Client: The target is the bifunctional protein GlmU from Ahrensiaceae: MIGAIVLAAGRSTRFGEENKLLAEWGGKPLVRHVVDAALASQLDRVVVVTGHEPELVEAALQEGIATIQNYEFREGMAGSIRAGSYRLQGHMHVMVLLGDMPLVTSQHIDRMIAAFDGERIVAATCDGEIGNPVLFPKTQFAPLKCLDGDRGARSLMSENSTITVEIGQAAARDFDTQDELIAHSTGPNTS

The starting nanobody, numbered sequentially like the target, is: QVQLVESGGGLVQPGGSLRLSCAASGFTLSSADVGWYRQAPGKQRELVARFLTRIVTYYADSVKGRFTISGDNAKNTVYLQMNSLKPEDTAVYYCNAERSPNILDPEEYDYWGQGTQVTVSS

Folding the sequences together gives this model.
């Protein structure tokens, strides 16, 4: 069984009321895109971990979706992983998704599930560079939950322990220096 | 240390143009969600333009078609091109860089610049 933790505990800007996860894009809140993709995929269970403005984030989601608030969201990502793992009830393979990556589709998720062998980490790539989401075998629960404040999951990855699945721009967070990759707010089908 | 520095503000006539720059030191802007806010005297700070993701941008309705946000990773800088400026664009403009935690890169931050004044007046 493969469960998903969608990380939605991040902060909005301090000087506006905008939480970026709640910003409308493509006719729905930003966070809704990846959550909808996860729910439409072959994932067995989906949990959304909230932190900042939990009621507003929950209101942006489908009714009946499993959520859990990380009350200590400011103290690092490991707390969000522990909260999400508790809500998944443990002993599952876990895909970690970010609430602010709206180009991830159910087809991308299903390709990562299909590549999974039950033992190796499956990481999404953009042009060969590792990004998000990432699927962890259940044997990584203790290391994953014990990541401290200055270590990311990259420390768990090696050439022989990681399968990569190319999903293009959906895995990327950085923008290119060479052009004005100015996205227009026209919706998710503009790739 | 970590710093965001805005520049490019000044006095301009209505219909004119300005280009604001937001240069970062001590961290990489390309891994952050970056945006521009403004605050006119006696008004609340408002969002002007923001990268929400690598390819998703937001513009306030009052600036759509006139303002363009862009970036230059080699200079670790984000820009706001402001065209067809109006007196109501007069404000202090602030740059914000925010990063949410993720499984690969657990660092998070929320940095603001000091602001740069834009005055549109005859």
């Amino acid at each position: 069984m493969i469960g998903a933790i969608v990380l939605a505990a991040g902060r909005s800007t301090r000087f506006g009321e905008e939480n970026k996860l709640l910003a409308e894009w493509g006719g729905k809140p930003l966070v809704r895109h990846v959550v909808d993709a996860a729910l439409a995929s072959q994932l067995d269970r989906v949990v959304v971990v909230t932190g900042h403005e939990p009621e507003l984030v929950e209101a942006a989601l489908q009714e009946g979706i499993a959520t859990i608030q990380n009350y200590e969201f400011r103290e690092g990502m490991a707390g969000s992983i522990r909260a999400g793992s508790y809500r998944l009830q443990g002993h599952m393979h876990v895909m970690v998704l970010l609430g602010d990556m709206p180009l991830v589709t159910s087809q991308h998720i299903d390709r990562m599930i299909a590549a999974f062998d039950g033992e190796r980490i499956v990481a999404a790539t953009c042009d060969g560079e590792i990004g998000n989401p990432v699927l962890f075998p259940k044997t990584q629960f203790a290391p994953l939950k014990c990541l401290d404040g200055d270590r990311g999951a990259r420390s768990l990855m090696s050439e022989n322990s990681t399968i990569t699945v190319e999903i293009g721009q959906a895995a990327a967070r950085d923008f290119d220096t060479q052009d004005e990759l100015i996205a227009h707010s026209t919706g998710p089908n503009t790739s | 240390q970590v710093q965001l520095v805005e520049s490019g503000g000044g006095l301009v006539q209505p219909g004119g143009s300005l280009r604001l720059s937001c240069a970062a030191s001590g961290f990489t802007l390309s891994s952050a969600d970056v945006g521009w806010y403004r605050q006119a005297p006696g008004k609340q700070r408002e969002l002007v333009a923001r990268f929400l993701t690598r390819i998703v941008t937001y513009y306030a309705d009052s600036v759509k078609g006139r303002f363009t946000i862009s970036g230059d990773n080699a200079k670790n800088t984000v820009y706001l091109q402001m065209n067809s400026l109006k007196p109501e664009d007069t404000a202090v403009y602030y740059c914000n860089a925010e990063r949410s935690p993720n499984i690969l890169d657990p660092e998070e931050y929320d940095y603001w610049g000091q602001g740069t004044q834009v005055t549109v007046s005859s």

Consultant: Every structure and binding outcome here comes from computation, and none from measurement.

Client: Suppose we introduce V56S/I103R/D105E. The binder's Val56 touches target Trp25, Ile103 sits among target Met77, Ile81, Val96, Phe136, Leu144 and Ala153, and Asp105 pairs with target Arg154. What happens to binding?

Consultant: It would probably weaken, and no reliable binding position emerges. Putting a charge into Ile103's greasy pocket is a plausible cause, though the edits can't be separated. The starting design remains our reference.

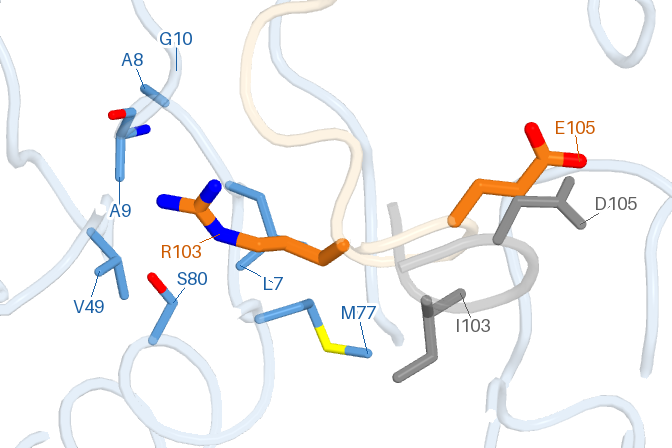
I103R/D105E overlaid on the reference pose near target Leu7, Met77 and Ser80, with old side chains gray, new ones orange and target residues blue. Here and below, any dashes link polar atoms that lie close in one sampled model; the text follows the consensus of the predictions, so the two can differ.

Client: Arg54 in CDR2 hydrogen-bonds to target Gln169 and Asp174, while Leu104 in CDR3 nestles against target Ile130, Val134 and Met157. I say R54D/L104F impairs recognition. True?

Consultant: True in the prediction, which leaves the placement uncertain. Aspartate may be repelled by target Asp174, or phenylalanine may crowd leucine's niche. We keep the reference.

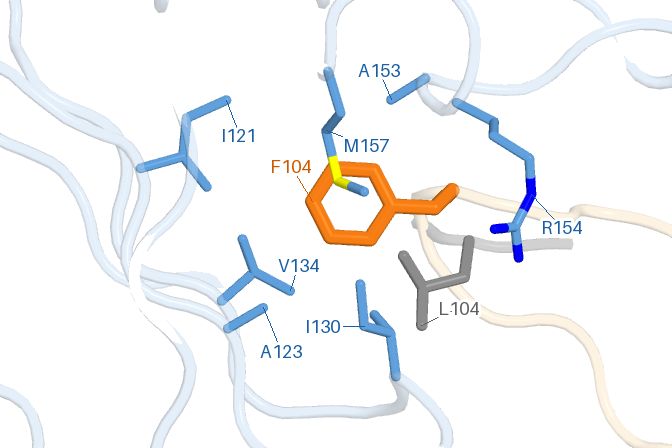
L104F with target Ile130, Val134 and Met157.

Client: Does L52D/N102F/D110Q make a weaker binder? Leu52 grazes target Lys20 and Ala23, Asn102 meets target Leu98, and Asp110 forms a salt bridge with target Arg14.

Consultant: Yes, it is predicted to be weaker, with no dependable pose, so we drop it. Glutamine cannot keep the salt bridge, and a rigid ring may fit poorly at 102, but neither is tested alone.

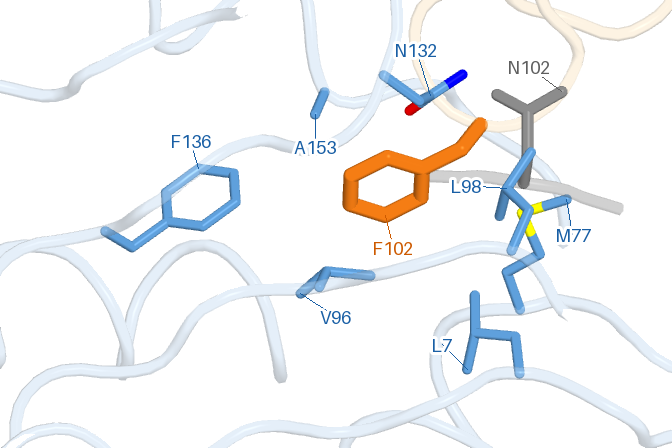
N102F with target Met77, Leu98 and Asn132.

Client: Would I regret ordering S100D/I103E? Ser100 only brushes target Arg11 and Arg173, and Ile103 fills that hydrophobic pocket.

Consultant: Probably; computed binding gets worse and the binder finds no clear position. Both charges tried at 103 now accompany a loss, which suggests that burying a charge there is costly, though other edits come along each time. The reference stands.

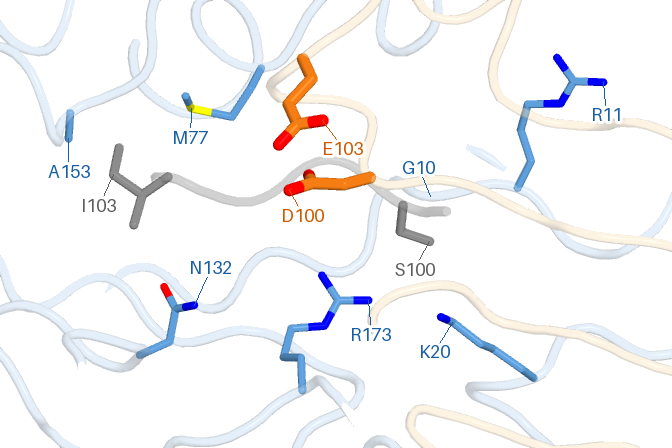
S100D/I103E superimposed on the reference pose, with target Arg11, Met77 and Arg173.

Client: If we make D33I/L52V/I55V, do we lose affinity? Asp33 in CDR1 pairs with target Lys20, Leu52 lies lightly against it, and Ile55 touches target Leu103.

Consultant: Yes, predicted affinity falls, and the pose is unresolved. Removing a salt bridge and shortening two nonpolar side chains could each contribute. None is carried forward.

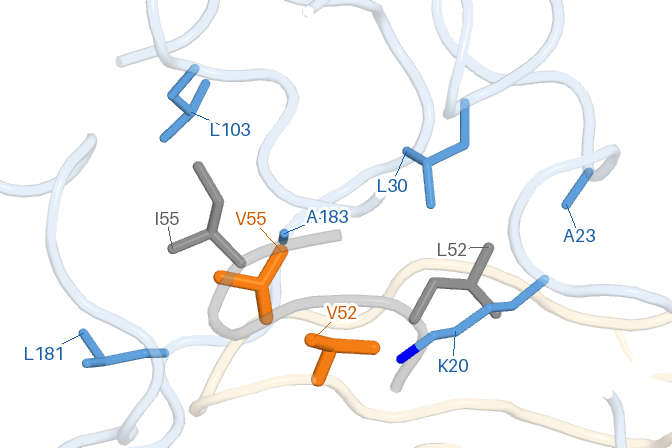
L52V/I55V placed on the reference pose, with target Lys20, Ala23 and Leu103.

Client: Assess whether S30G/N96Q/P101I damages binding. Ser30 contacts target Asp174, Asn96 has no lasting partner, and Pro101 rests on target Met77.

Consultant: It doesn't; modelled binding is stable. Gly30 makes a backbone hydrogen bond with target Phe175, Gln96 stays unengaged, and Ile101 still meets Met77, so another nonpolar residue seems acceptable there. Without a gain, the reference stays.

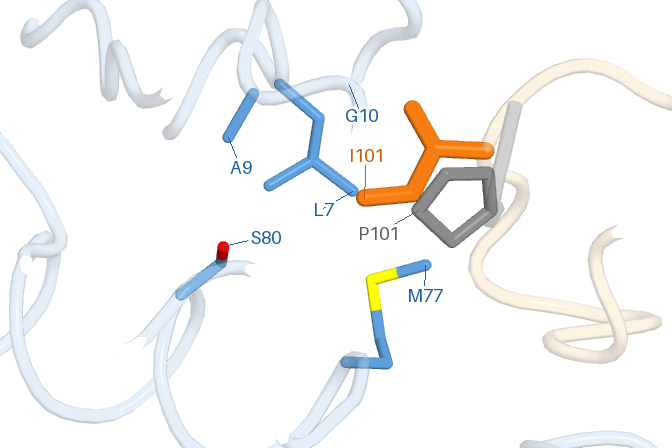
P101I with target Leu7, Met77 and Ser80.

Client: Neither Ala32 in CDR1 nor Glu107 in CDR3 has a steady target contact. What would A32Y/E107R do to binding?

Consultant: It would likely improve a great deal. Arg107 lies against target Asp150 and hydrogen-bonds to its backbone, while Tyr32 just reaches target Arg173. The binder shifts, bringing framework Tyr37 onto target Phe15 and Glu17. Swapping a negative charge for a positive one beside an aspartate plausibly helps, though the pair shares the credit. This becomes the reference.

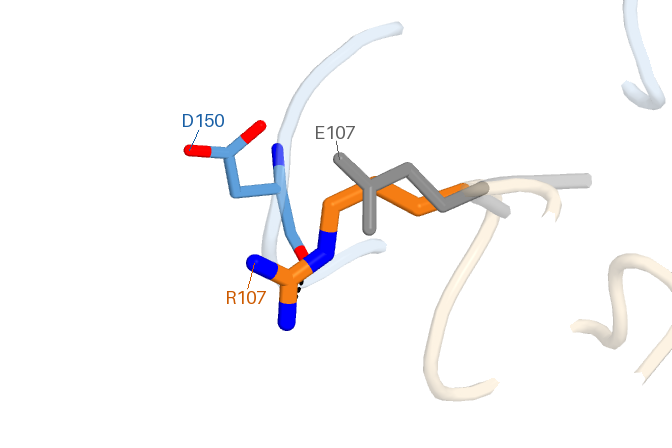
E107R with target Asp150.

Client: Thr28 skims target Asp176, and Asn102 now touches target Leu98 and Asn132. Is it true that T28H/N102Y impairs recognition?

Consultant: True, and the predicted loss is large. His28 meets Asp176 and Tyr102 reaches target Leu98 and Arg173, but the pose moves: Ile103 loses target Leu144, and Leu104 loses target Val134. The ring may displace the loop, although His28 could also matter. We discard both.

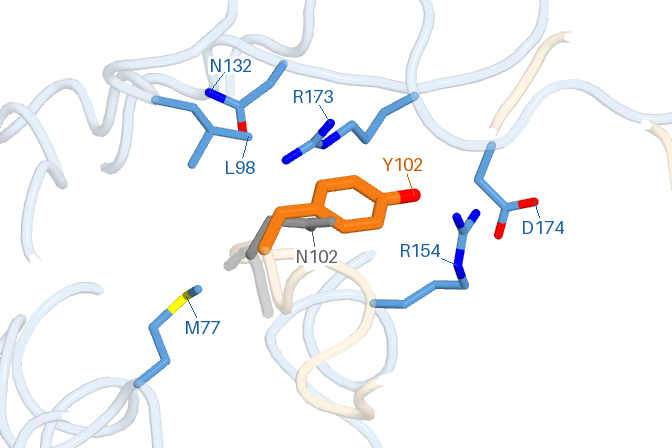
N102Y with target Leu98, Asn132 and Arg173.

Client: Val56 in CDR2 leans on target Trp25. Does V56E weaken the binder?

Consultant: Yes, it is predicted to be far weaker, without a trustworthy pose. This single edit suggests that the tryptophan wants a nonpolar neighbor, consistent with the earlier loss involving serine. Valine stays.

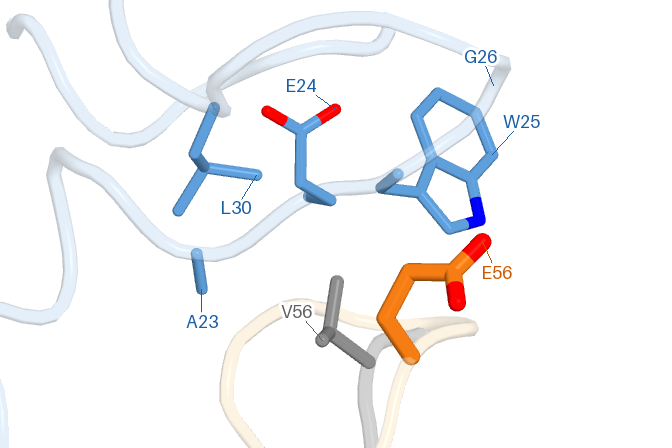
V56E overlaid on the reference pose, with target Glu24, Trp25 and Leu30.

Client: Gly26 and Phe27 in CDR1 make no regular contact with the target. Is G26I/F27P an order I'd regret?

Consultant: Probably; expected binding gets worse. Neither new residue engages the target, yet the binder moves, breaking Tyr37's hydrogen bond to target Glu17 and Glu98's salt bridge to target Arg11. Losing a flexible glycine and an aromatic that often supports CDR1 may reshape the loop. The reference is unchanged.

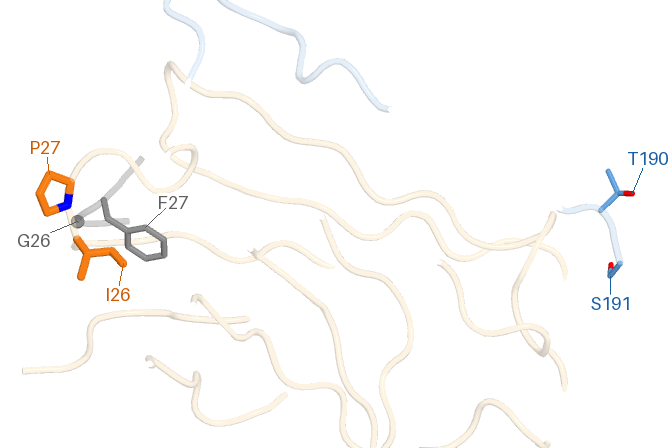
G26I/F27P with target Thr190 and Ser191.

Client: Back to Asn102, against target Leu98 and Asn132. Do we lose affinity with N102R?

Consultant: No, predicted affinity is kept. Arg102 touches target Leu98 and Ala172 and forms a salt bridge with target Asp100. However, Ile103 and Leu104 give up some hydrophobic contacts as the pose shifts, perhaps cancelling the benefit. We stay with the reference.

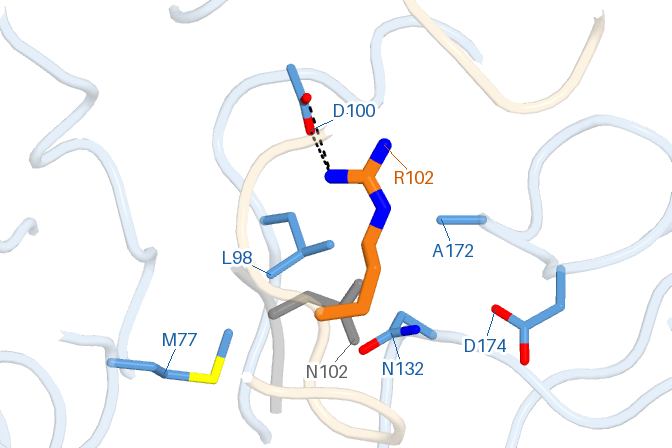
N102R with target Leu98, Asp100 and Ala172.

Client: Assess whether N102S, replacing that same asparagine, damages binding.

Consultant: It doesn't; computed binding improves. Ser102 keeps target Leu98 and hydrogen-bonds to target Asp174, while the shifted binder brings Thr28 to target Thr177 and Leu181. A small donor seems to suit this spot near acidic residues; flexible arginine is tolerated, whereas both variants with aromatic rings fare worse. This is the new reference.

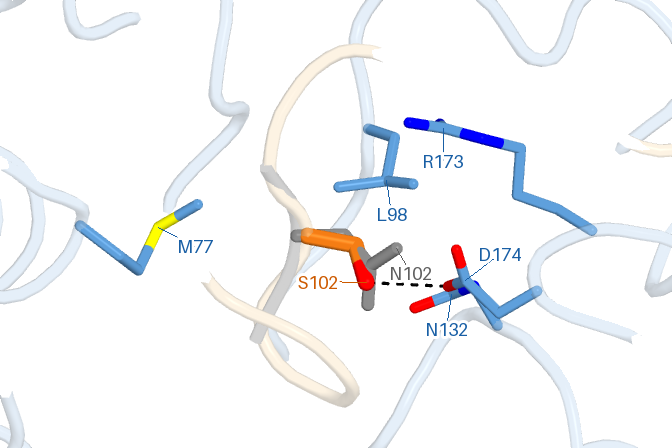
N102S with target Leu98, Asn132 and Asp174.

Client: Suppose we add L52Y/S100V. Leu52 now lies against target Lys20, and Ser100's backbone hydrogen-bonds to target Arg173. How does binding respond?

Consultant: It would probably weaken. Val100 preserves the backbone bond, but Tyr52 has no stable partner, and Thr28 loses its bond to target Thr177. Leucine may fit beside the lysine better, though valine could contribute to the loss. Neither edit is kept.

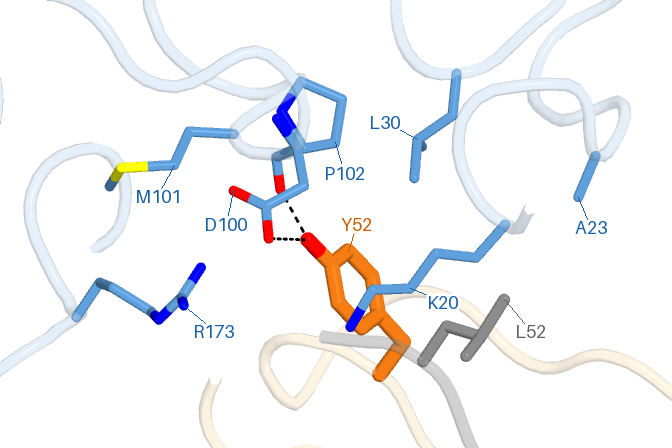
L52Y with target Lys20, Ala23 and Asp100.

Client: Pro106 in CDR3 covers target Asp150, Arg151 and Gly152. My claim is that P106G impairs recognition. True?

Consultant: True, according to the prediction. Gly106 makes a backbone hydrogen bond with Asp150, but the ring's contacts disappear, along with several CDR1 contacts. Proline's surface or stiffness probably helps in this version of the loop. The reference holds.

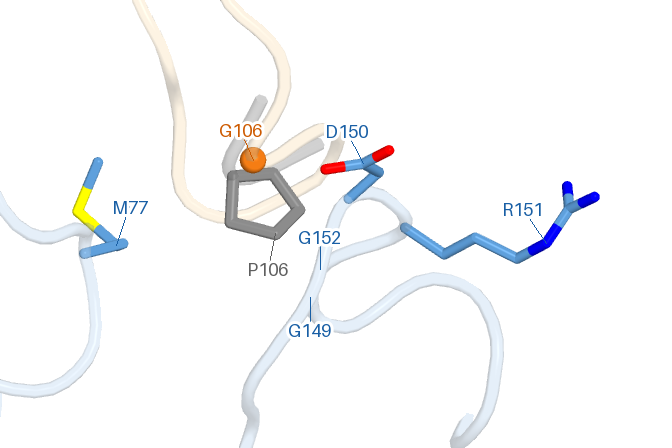
P106G with target Asp150, Arg151 and Gly152.

Client: In the current reference, Arg54 has no consistent target partner. Does R54N make the binder weaker?

Consultant: No, predicted binding is essentially unchanged. Asn54 only grazes target Gln169, so the position seems to contribute little in this pose. The same CDR1 contacts vanish as in the previous step, suggesting that they alone don't explain that decline. We retain arginine.

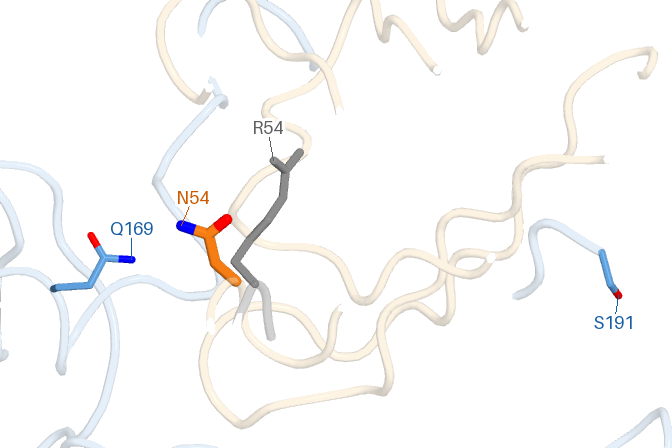
R54N with target Gln169 and Ser191.

Client: Would I regret ordering Y58Q/I103P/P106G? Tyr58 touches target Glu18. Ile103 contacts target Ile81, Val96, Val134, Phe136 and Leu144, with a backbone bond to Ala153. Pro106 still covers target Asp150 to Gly152.

Consultant: No, predicted binding improves. Gln58 hydrogen-bonds to Glu18. Pro103 meets target Met77, Val96 and Phe136 and keeps the Ala153 bond, while Gly106 makes only light contact. The binder shifts, and Leu104's backbone bonds to target Arg154. Since P106G alone is unfavorable, the gain probably comes from its companions or the combination; proline keeps 103 nonpolar and may reshape the loop. All three enter the reference.

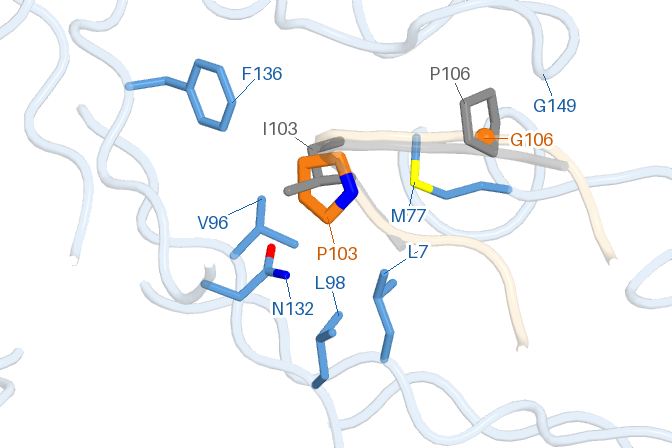
I103P/P106G with target Met77, Val96, Phe136 and Gly149.

Client: If we make R54V/T57V/R99Y, do we lose affinity? Arg54 now bonds to target Ala172's backbone and touches target Leu181. Thr57 brushes target Ser185, and Arg99 lies against target Arg173 while pairing with target Asp174.

Consultant: Yes, modelled affinity falls sharply. Val54 touches Arg173, but Val57 and Tyr99 have no steady partners. The binder moves, losing hydrogen bonds from Gln58, Asn73 and Ser100. Removing two engaged arginines beside an acidic stretch is a likely cause, though their shares are unknown. We keep the reference.

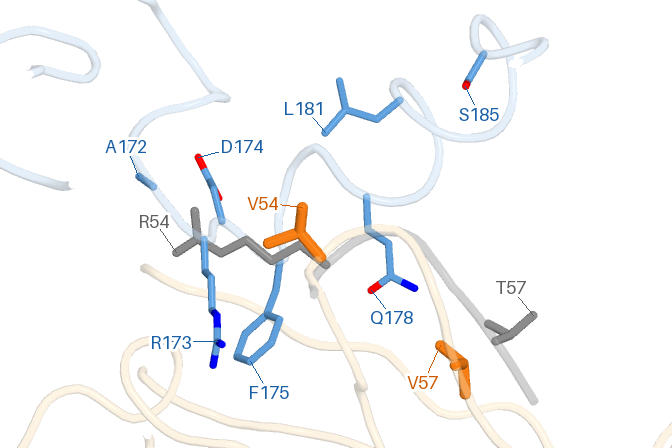
R54V/T57V with target Ala172, Arg173, Leu181 and Ser185.

Client: Which design comes out best overall?

Consultant: The one carrying A32Y/Y58Q/N102S/I103P/P106G/E107R. It is predicted to bind far better than the start, with a confidently modelled interface: QVQLVESGGGLVQPGGSLRLSCAASGFTLSSYDVGWYRQAPGKQRELVARFLTRIVTQYADSVKGRFTISGDNAKNTVYLQMNSLKPEDTAVYYCNAERSPSPLDGREYDYWGQGTQVTVSS

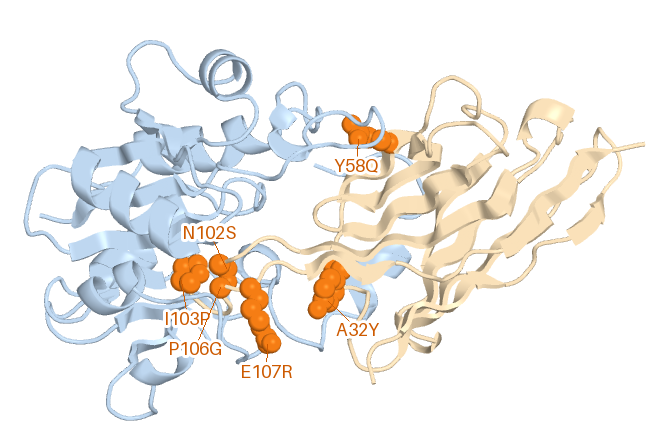
The final complex, with the target pale blue, the binder pale orange and side chains that differ from the start as orange spheres.

Client: What does this target want from a binder?

Consultant: The predictions favor a nonpolar CDR3 tip, with Pro101 and Pro103 against target Met77, Pro103 also reaching Val96 and Phe136, and Leu104 among target Ile130, Val134 and Met157. Beside them, a small hydrogen-bond donor at 102 suits target Asp174. A second hydrophobic anchor, Ile55 and Val56, covers target Trp25, and framework Tyr37 and Trp112 meet target Phe15.

Around these, the predictions favor matched charges: binder Asp33 with target Lys20, binder Glu98, Glu108 and Asp110 with target Arg11 or Arg14, and binder Arg99 with target Asp174. Arg107 near target Asp150 and Gln58 at target Glu18 belong to favorable combinations, without being isolated.

They argue against glutamate at 56 and, less directly, against charges at 103, aromatic rings at 102, remodelling 26 and 27, and removing the arginines at 54 and 99 together. Positions 54 and 106 appear to depend on context, so edits there need reassessing whenever the pose changes.